Engineer: The target is a DUF306 domain-containing protein from Actinomycetes, possibly a single domain of it: MSTPARTDVVGRWLPEGGPPRAFLELRDNGDLAGHDGCNRFGGQQWSLDGKKVVTSGARVSTLMACPDVDTWLGQATTFVWDDGHLRAVGPDGTDLGVLLTDPD

The starting binder is an antibody Fv: VH: QVQLVQSGAEVKKPGSSVKVSCKASGGSFSDDEYSWVRQAPGQGLEYLGWIDADDGETKYNEKFKGRVTITADKSTSTAYMELSSLRSEDTAVYYCARGLGAIVEGDAYDYWGQGTMVTVSS VL: DVVMTQSPLSLPVTLGQPASISCRSSQSLLSSGVGNVLYWFQQRPGQSPRRLIYKASERDSGVPDRFSGSGSGTDFTLKISRVEAEDVGVYYCMQTLGERFTFGQGTKLEIK

This is the structural model for those sequences.
Amino acid sequence: MSTPARTDVVGRWLPEGGPPRAFLELRDNGDLAGHDGCNRFGGQQWSLDGKKVVTSGARVSTLMACPDVDTWLGQATTFVWDDGHLRAVGPDGTDLGVLLTDPD
Amino acid sequence: QVQLVQSGAEVKKPGSSVKVSCKASGGSFSDDEYSWVRQAPGQGLEYLGWIDADDGETKYNEKFKGRVTITADKSTSTAYMELSSLRSEDTAVYYCARGLGAIVEGDAYDYWGQGTMVTVSS
Amino acid sequence: DVVMTQSPLSLPVTLGQPASISCRSSQSLLSSGVGNVLYWFQQRPGQSPRRLIYKASERDSGVPDRFSGSGSGTDFTLKISRVEAEDVGVYYCMQTLGERFTFGQGTKLEIK
Repeated sequence: MSTPARTDVVGRWLPEGGPPRAFLELRDNGDLAGHDGCNRFGGQQWSLDGKKVVTSGARVSTLMACPDVDTWLGQATTFVWDDGHLRAVGPDGTDLGVLLTDPD
Repeated sequence: QVQLVQSGAEVKKPGSSVKVSCKASGGSFSDDEYSWVRQAPGQGLEYLGWIDADDGETKYNEKFKGRVTITADKSTSTAYMELSSLRSEDTAVYYCARGLGAIVEGDAYDYWGQGTMVTVSS
Repeated sequence: DVVMTQSPLSLPVTLGQPASISCRSSQSLLSSGVGNVLYWFQQRPGQSPRRLIYKASERDSGVPDRFSGSGSGTDFTLKISRVEAEDVGVYYCMQTLGERFTFGQGTKLEIK
């Protein structure tokens, strides 16, 4: 089946191809945290709706400028399960990029 | 609520090193960055650098590159700043701060330690 | 490094009167997707600094509305519409471009 279990999505996810330091962490307690390569973000919750990882709640983030870093992960509001990967989707439905499991 | 408590005042001789601690309580230590800022007597604020408490990444003010080392110990929720090759010009109050550039929809998010006076004199 | 220049460095003000502090940066602080990475801090005598303004113009929660920030790019202003006794202290602008923060020299606000 293509629909993931909650245990399939809990963990740390890394953007394919970088940038360095970037990650998304989906915690078992429902907390969401991460780093977009420049700014830390968090304070939100996540839940699983079919194939979709949806986010809610007030966002906490640092507010630095990193002109040499593509910070697309920080724009994502939804992540879509795709056979062991997550596709990051922006608030307007734009496909932002792919996340892979952190082997650690 | 987050609290930052710094180590006590230090008197140092030129050429030595100082290491100031900043113990955090309240909130999750690993979920934020910790910055160090100093203020010489009668002078303004001067940024030293920061550390990400999760992965240990640091950024330093170029003025202090090679003399400043910022570290974090997750097990004790403590950030540290070490300044080496001390000069009389390094006499200052040293502050740690958490979340210096962070926001929560208009809420104040910066937390500051009480400051640590470091005096460098012959 | 980005140089932040404040003026005036000393600002005596009569209670109840407005105050205005200028901050200029050596580079544009307007960053795509983030806005102006410019902050204002207040340091009351004997205290640690406290943030007042982020993104050049956004007031932190609990900051009185007599404080306002404006400007974009390289020129920024902090205004206090009516100075109160508790406003005595030093005001700093700070920037976060390129993850290396720098402060202006500070502006000492005093009641005359």

Where is the site?

Analyst: It centres on the target's largely nonpolar stretch from Val60 to Cys66, with Arg21 and Arg40 nearby. All structures and outcomes here are computed, not measured, and real binding may differ. Binder residues carry H: for the heavy chain or L: for the light, and target residues have no prefix. Numbering is sequential along each chain.

Engineer: Take H:Asp52Glu with L:Phe101Asp. The aspartate forms salt bridges with Arg21 and Arg40, and the phenylalanine rests against Met64. How does this candidate's predicted affinity compare with the starting design's?

Analyst: It falls short, so the start remains the current lead. No reliable pose emerges, but putting a charge beside nonpolar Met64 is plausibly costly.

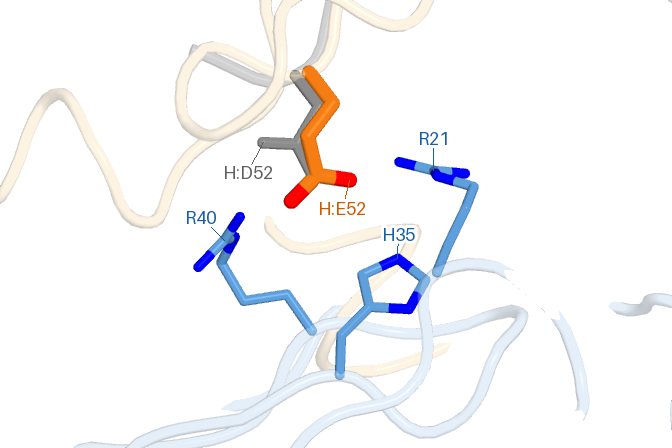
H:Asp52Glu near Arg21 and Arg40, with the old side chain gray, the new one orange and target residues blue. Throughout, dashed lines are the polar contacts of just the one model drawn; some don't hold up in repeat predictions, and the text doesn't count them.

Engineer: H:Asp54 pairs with Arg12, and L:Lys55 lies against Leu63. Is weaker binding expected from H:Asp54Lys with L:Lys55Tyr?

Analyst: Yes, weaker binding is expected, and the binder's placement is uncertain. The target's arginines may repel the new lysine, though either change could be responsible.

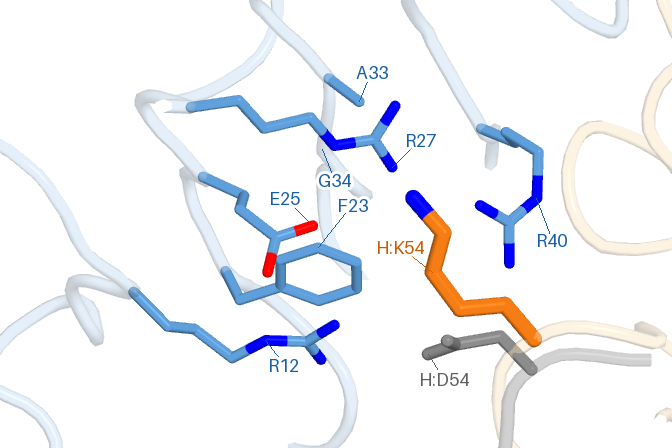
H:Asp54Lys near Arg12, Arg27 and Arg40.

Engineer: H:Asp31 forms a salt bridge with Arg27, while framework residue L:Tyr54 grazes Leu63. Is it true that H:Asp31Ser with L:Tyr54Arg leaves predicted binding unaffected?

Analyst: No, it is predicted to drop. There is no dependable pose to explain why, although added positive charge may suit this arginine-rich surface poorly.

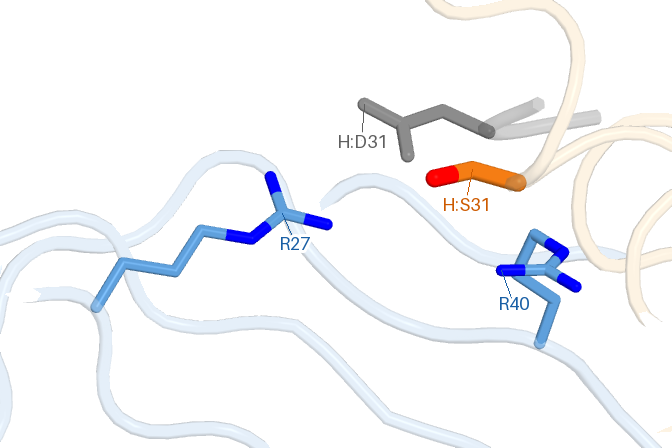
H:Asp31Ser with Arg27 and Arg40.

Engineer: H:Ser30 just reaches Arg40, and H:Trp50 packs against Met64. Would H:Ser30Trp with H:Trp50Tyr make the binder better?

Analyst: Probably not; the prediction looks unchanged, so the current lead stays. The new tryptophan covers Arg40, Phe41 and Val60 through Thr62, while the tyrosine leaves Met64 and only brushes Arg21. H:Asp31 shifts from Arg27 to Arg40. Gains and losses may cancel.

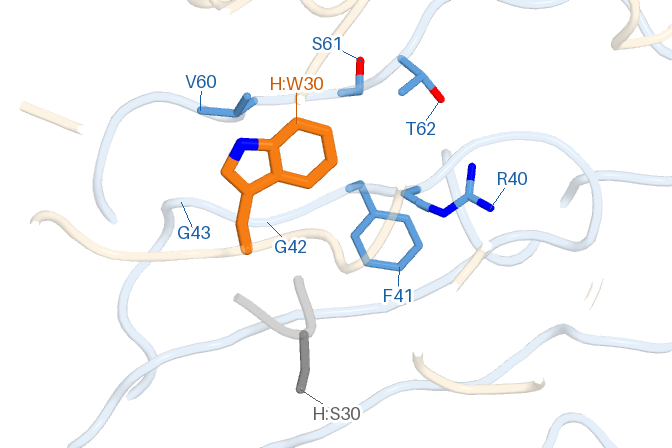
H:Ser30Trp with Arg40, Phe41 and Val60 through Thr62.

Engineer: L:Val37 touches Ala65. L:Thr96 touches Met64 and hydrogen-bonds to the backbone of Leu63 and Ala65. Claim: a candidate with L:Val37Leu and L:Thr96Val matches the current lead in predicted binding. True or false?

Analyst: True, they are about equal, and it is not kept. Leucine reaches both Leu63 and Ala65, perhaps offsetting the lost hydrogen bonds of L:Thr96. L:Tyr39 also loses its bond to Leu63, and L:Glu99 its contacts with Arg21 and Met64.

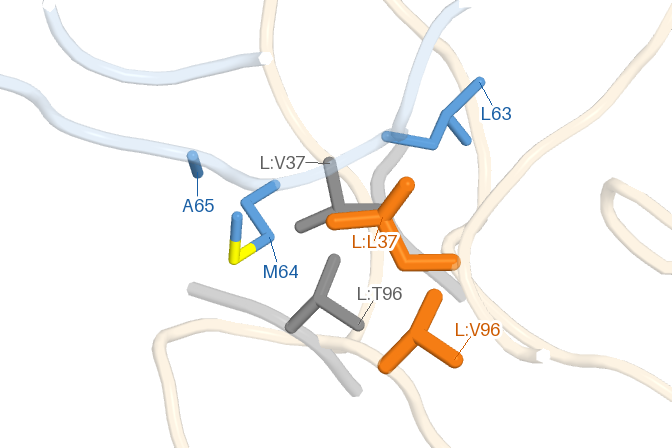
L:Val37Leu and L:Thr96Val beside Leu63, Met64 and Ala65.

Engineer: H:Ile103 bonds backbone to backbone with Ser61, H:Asp52 pairs with the arginines, and L:Thr96 holds Leu63 through Ala65. How do H:Asp52Val, H:Ile103Asn and L:Thr96Phe together compare with the current lead in predicted affinity?

Analyst: They fall short, with no trustworthy pose. Removing a charge, a nonpolar side chain and a hydroxyl at once leaves the cause unresolved.

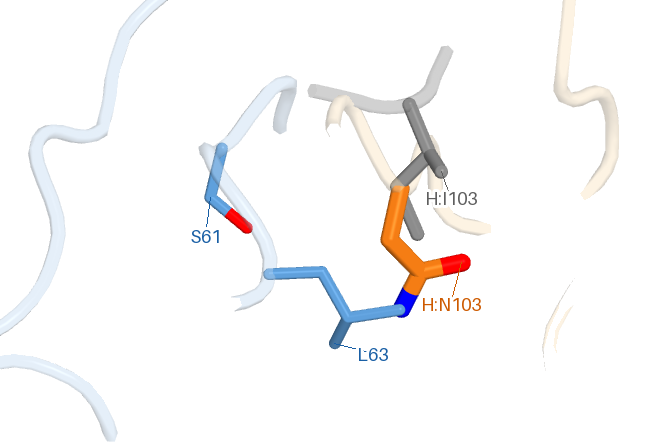
H:Ile103Asn beside Ser61 and Leu63.

Engineer: H:Tyr109 sits against Val60, and L:Phe101 against Met64. Would weaker binding be expected with H:Tyr109Leu and L:Phe101Met?

Analyst: Yes, weaker binding is predicted, and no clear arrangement emerges. Both replacements are hydrophobic, so ring shape may matter at one position or the other.

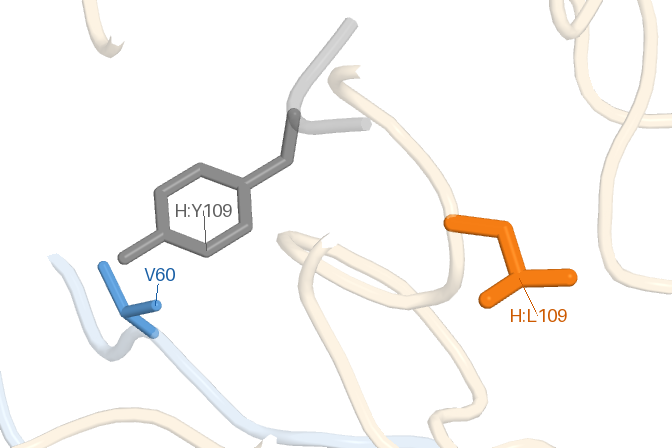
H:Tyr109Leu with Val60.

Engineer: H:Asp52 pairs with Arg21 and Arg40, H:Asp55 pairs with Arg21, and H:Tyr109 touches Val60. Is predicted binding unaffected by H:Asp52Glu, H:Asp55Tyr and H:Tyr109Val?

Analyst: Yes, essentially, and the current lead stands. The glutamate keeps Arg40, the tyrosine meets Phe23, and the valine has no stable partner. H:Glu57 now pairs with Arg21, possibly compensating. This tolerance at H:52 and H:109 points toward the loss of L:Phe101 in the earlier candidates that replace it.

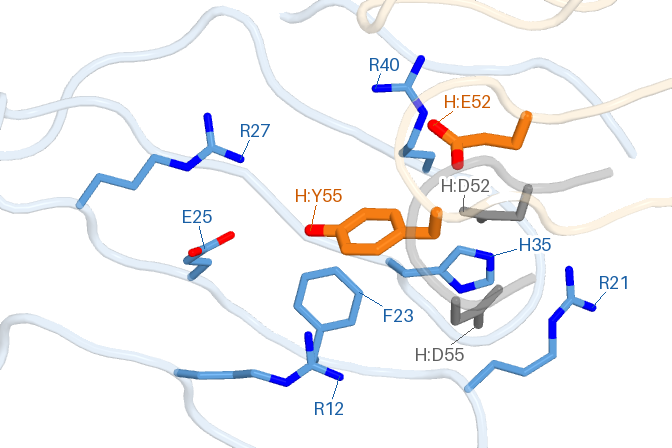
H:Asp52Glu and H:Asp55Tyr near Arg21, Phe23 and Arg40.

Engineer: H:Val104 and H:Tyr109 both contact Val60. Would H:Val104Ile with H:Tyr109Asp improve the binder?

Analyst: Probably not; the prediction looks unchanged, so neither is kept. Isoleucine only skims Ser61, aspartate makes no lasting contact, and H:Ala102 leaves Thr62. This packing around Val60 seems dispensable.

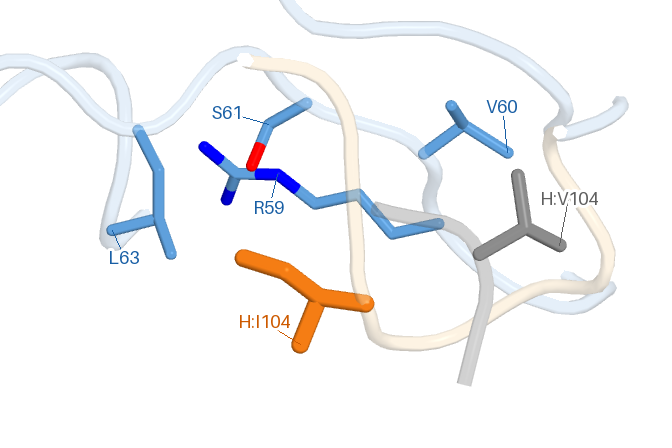
H:Val104Ile near Val60 and Ser61.

Engineer: H:Asp55 pairs with Arg21, L:Ser31 grazes Ala65, and L:Tyr39 hydrogen-bonds to the Leu63 backbone. True or false: H:Asp55Tyr, L:Ser31Leu and L:Tyr39Gly leave modelled binding about equal?

Analyst: False; it is predicted to be worse, and the pose is unresolved. Glycine removes both the ring and the bonding hydroxyl of L:Tyr39, a plausible cause that this candidate does not isolate.

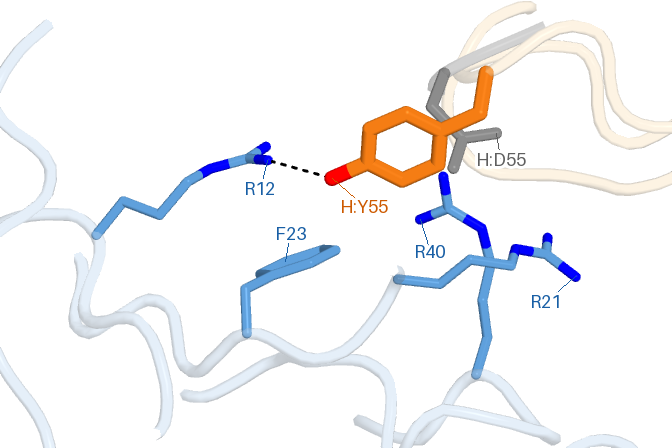
H:Asp55Tyr among Arg12, Arg21, Phe23 and Arg40.

Engineer: H:Ala102 rests on Thr62, and H:Tyr109 on Val60. How does H:Ala102Ser with H:Tyr109Met compare in predicted affinity?

Analyst: It trails the current lead and lacks a convincing pose. Since H:109 tolerates other replacements, the polar serine is suspect, but no contacts confirm that.

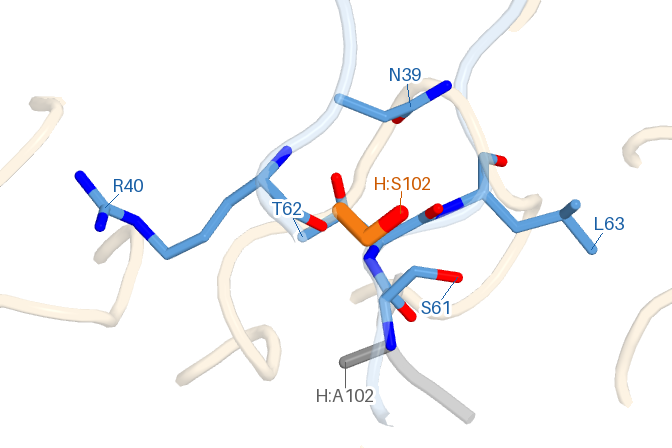
H:Ala102Ser near Ser61, Thr62 and Leu63.

Engineer: Consider H:Asp52Tyr, H:Ile103Trp and L:Thr96Tyr. The old residues engage Arg21 and Arg40, Ser61, and Leu63 through Ala65, respectively. Is weaker binding predicted?

Analyst: No, comparable binding is expected, and the current lead stays. The backbone bonds to Ser61 and Ala65 survive the larger side chains. H:Tyr52 lies against Arg40, while H:Asp55 and H:Glu57 gain salt bridges, so neighbouring acids may cover for the missing charge.

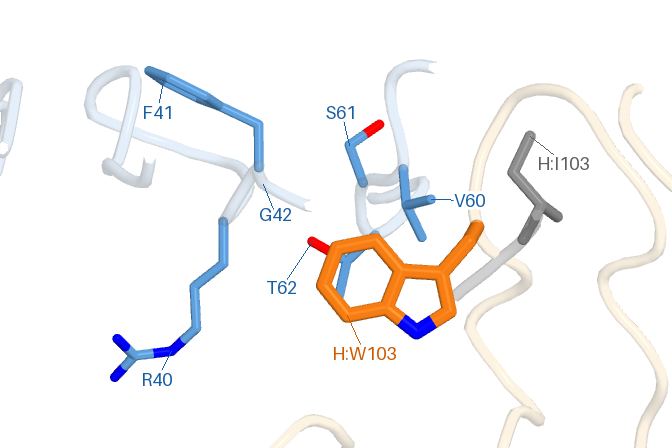
H:Ile103Trp with Arg40, Phe41 and Ser61.

Engineer: H:Gly101 and L:Gly98 make backbone hydrogen bonds with Leu63 and Ala65, respectively. Is it true that H:Gly101Phe with L:Gly98Asn leaves predicted binding unaffected?

Analyst: No, it is predicted to rise, and this becomes the current lead. Both bonds persist, and the phenylalanine adds packing against Thr62 and Met64. L:Val37 also reaches Met64, and H:Asp54 gains a salt bridge with Arg40. Enclosing the methionine more fully may help, though the two changes cannot be separated.

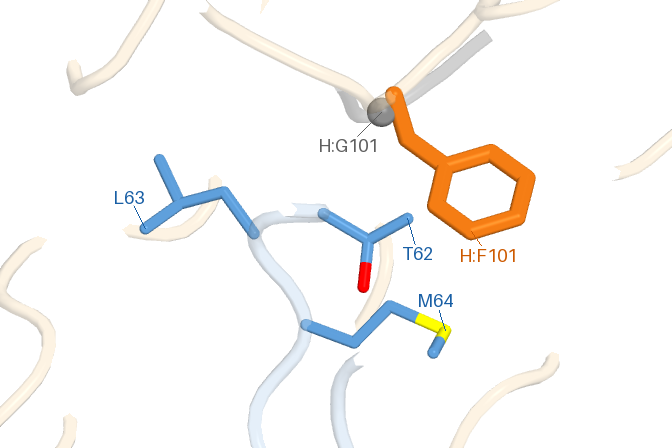
H:Gly101Phe beside Thr62, Leu63 and Met64.

Engineer: In this lead, H:Asp55 pairs with Arg21, and L:Thr96 bonds to Leu63 and touches Met64. Would H:Asp55Tyr with L:Thr96Tyr make it better?

Analyst: Probably not; the prediction looks worse. H:Tyr55 meets Phe23, Arg40 and Glu25, and L:Tyr96 contacts Met64 and Ala65. However, H:Trp50 and H:Phe101 both lose Met64, and H:Asp52 loses Arg21. Each change appears earlier in a neutral candidate, so the cost may depend on their combination or on the fuller pocket.

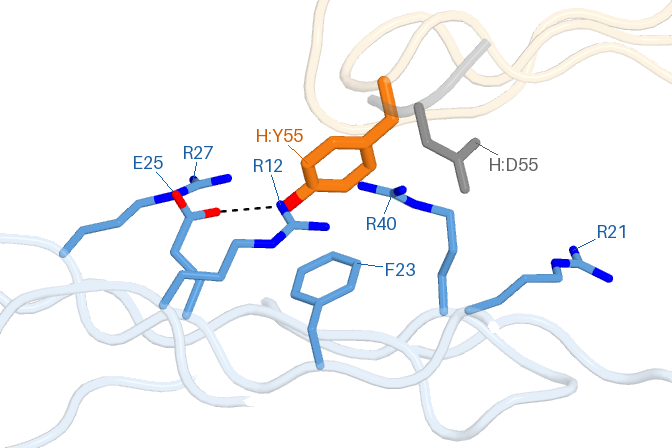
H:Asp55Tyr with Arg21, Phe23, Glu25 and Arg40.

Engineer: H:Asp54 pairs with Arg12 and Arg40, while L:Gly33 has no regular partner. Claim: H:Asp54Glu with L:Gly33Tyr leaves predicted binding about equal. True or false?

Analyst: False; it is predicted to bind better and becomes the current lead. The tyrosine hydrogen-bonds to Asp36 and rests on Thr71, while L:Val34 gains Ala65 and L:Leu97 gains Pro67. The glutamate has no persistent contact, so the broader light-chain footprint is the likelier explanation, though unproven.

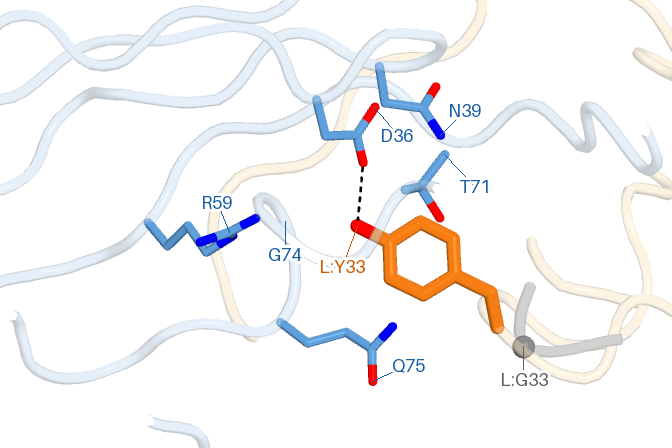
L:Gly33Tyr near Asp36, Thr71 and Gln75.

Engineer: H:Asp32 makes no stable contact, L:Tyr33 meets Asp36 and Thr71, and L:Asn98 bonds to Ala65. How does predicted affinity compare after H:Asp32Phe, L:Tyr33Asn and L:Asn98Gly?

Analyst: It falls below the current lead's. Phenylalanine reaches Val60, asparagine bonds to the backbone of Met64 and Cys66, and glycine keeps the Ala65 bond. But L:Val37 and L:Thr96 lose Met64, and L:Val34 loses Ala65. The new contacts may not repay that lost packing.

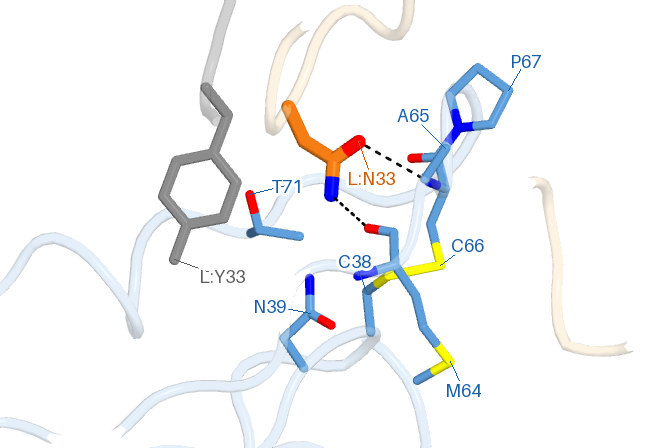
L:Tyr33Asn with Met64, Ala65, Cys66 and Thr71.

Engineer: L:Thr96 holds Leu63 through Ala65, while L:Glu99 pairs with Arg21 and touches Met64 and Cys66. Would weaker binding be expected from L:Thr96Asn with L:Glu99Gln?

Analyst: Yes, that is the prediction. Both still touch Met64, and glutamine keeps Cys66, but the Arg21 salt bridge and the hydrogen bonds from L:96 disappear. Nearby packing against Ala65 and Pro67 also goes, suggesting a looser fit along this loop.

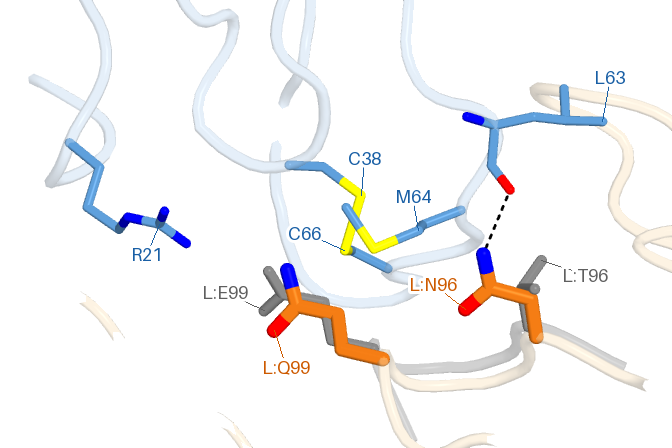
L:Glu99Gln and L:Thr96Asn near Arg21, Leu63, Met64 and Cys66.

Engineer: H:Asp31 now only brushes Arg27 and Arg40, L:Ser31 grazes Ala65, and L:Glu99 contacts Arg21, Met64 and Cys66. Do H:Asp31Pro, L:Ser31Phe and L:Glu99Gln leave predicted binding unaffected?

Analyst: No, a large rise is predicted, making this the current lead. Proline packs against Arg40 and Val60 through Thr62, and phenylalanine against Ala65 and Pro67. Glutamine keeps Met64 and Cys66 and bonds to the Cys38 backbone; unlike glutamate, it can donate a hydrogen bond. H:Asp55 gains Arg40, while L:Tyr33 loses Asp36 and Thr71. Nonpolar cover at both ends of the stretch may explain the gain, but no single change is isolated.

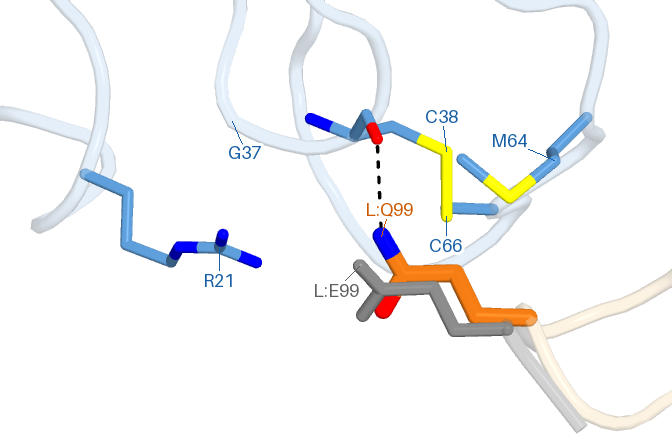
L:Glu99Gln with Arg21, Cys38, Met64 and Cys66.

Engineer: Which design is best overall?

Analyst: That one, which is predicted to bind far better than the start and has a confidently modelled interface. It carries H:Asp31Pro, H:Asp54Glu, H:Gly101Phe, L:Ser31Phe, L:Gly33Tyr, L:Gly98Asn and L:Glu99Gln.

Its sequence is: VH: QVQLVQSGAEVKKPGSSVKVSCKASGGSFSPDEYSWVRQAPGQGLEYLGWIDAEDGETKYNEKFKGRVTITADKSTSTAYMELSSLRSEDTAVYYCARGLFAIVEGDAYDYWGQGTMVTVSS VL: DVVMTQSPLSLPVTLGQPASISCRSSQSLLFSYVGNVLYWFQQRPGQSPRRLIYKASERDSGVPDRFSGSGSGTDFTLKISRVEAEDVGVYYCMQTLNQRFTFGQGTKLEIK

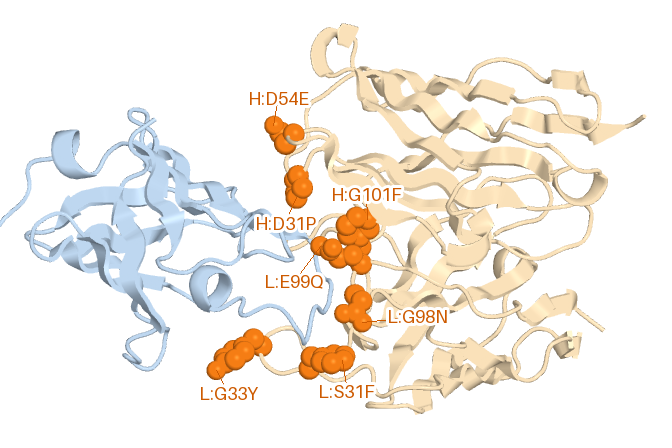
The whole final complex, with the target pale blue, the binder pale orange and side chains that differ from the start as orange spheres.

Engineer: What does this target want from a binder?

Analyst: The predictions favor a largely aromatic pocket around Met64, built from H:Trp50, H:Phe101 and L:Phe101 with L:Val37. They also favor hydrogen bonds to the target's backbone, from the polar side chains of L:Tyr39, L:Thr96 and L:Gln99 and the main chain at H:101, H:103, L:96 and L:98. The flanks suit nonpolar rings, with proline at H:31 and phenylalanine at L:31. Acids such as H:Asp52 and H:Asp55 complement Arg21 and Arg40, although individual salt bridges seem replaceable.

With the caution that every change comes in a combination, the predictions argue against replacing L:Phe101, stripping away L:Tyr39, adding positive charge near the arginines, or trading packing around Met64 for contacts elsewhere.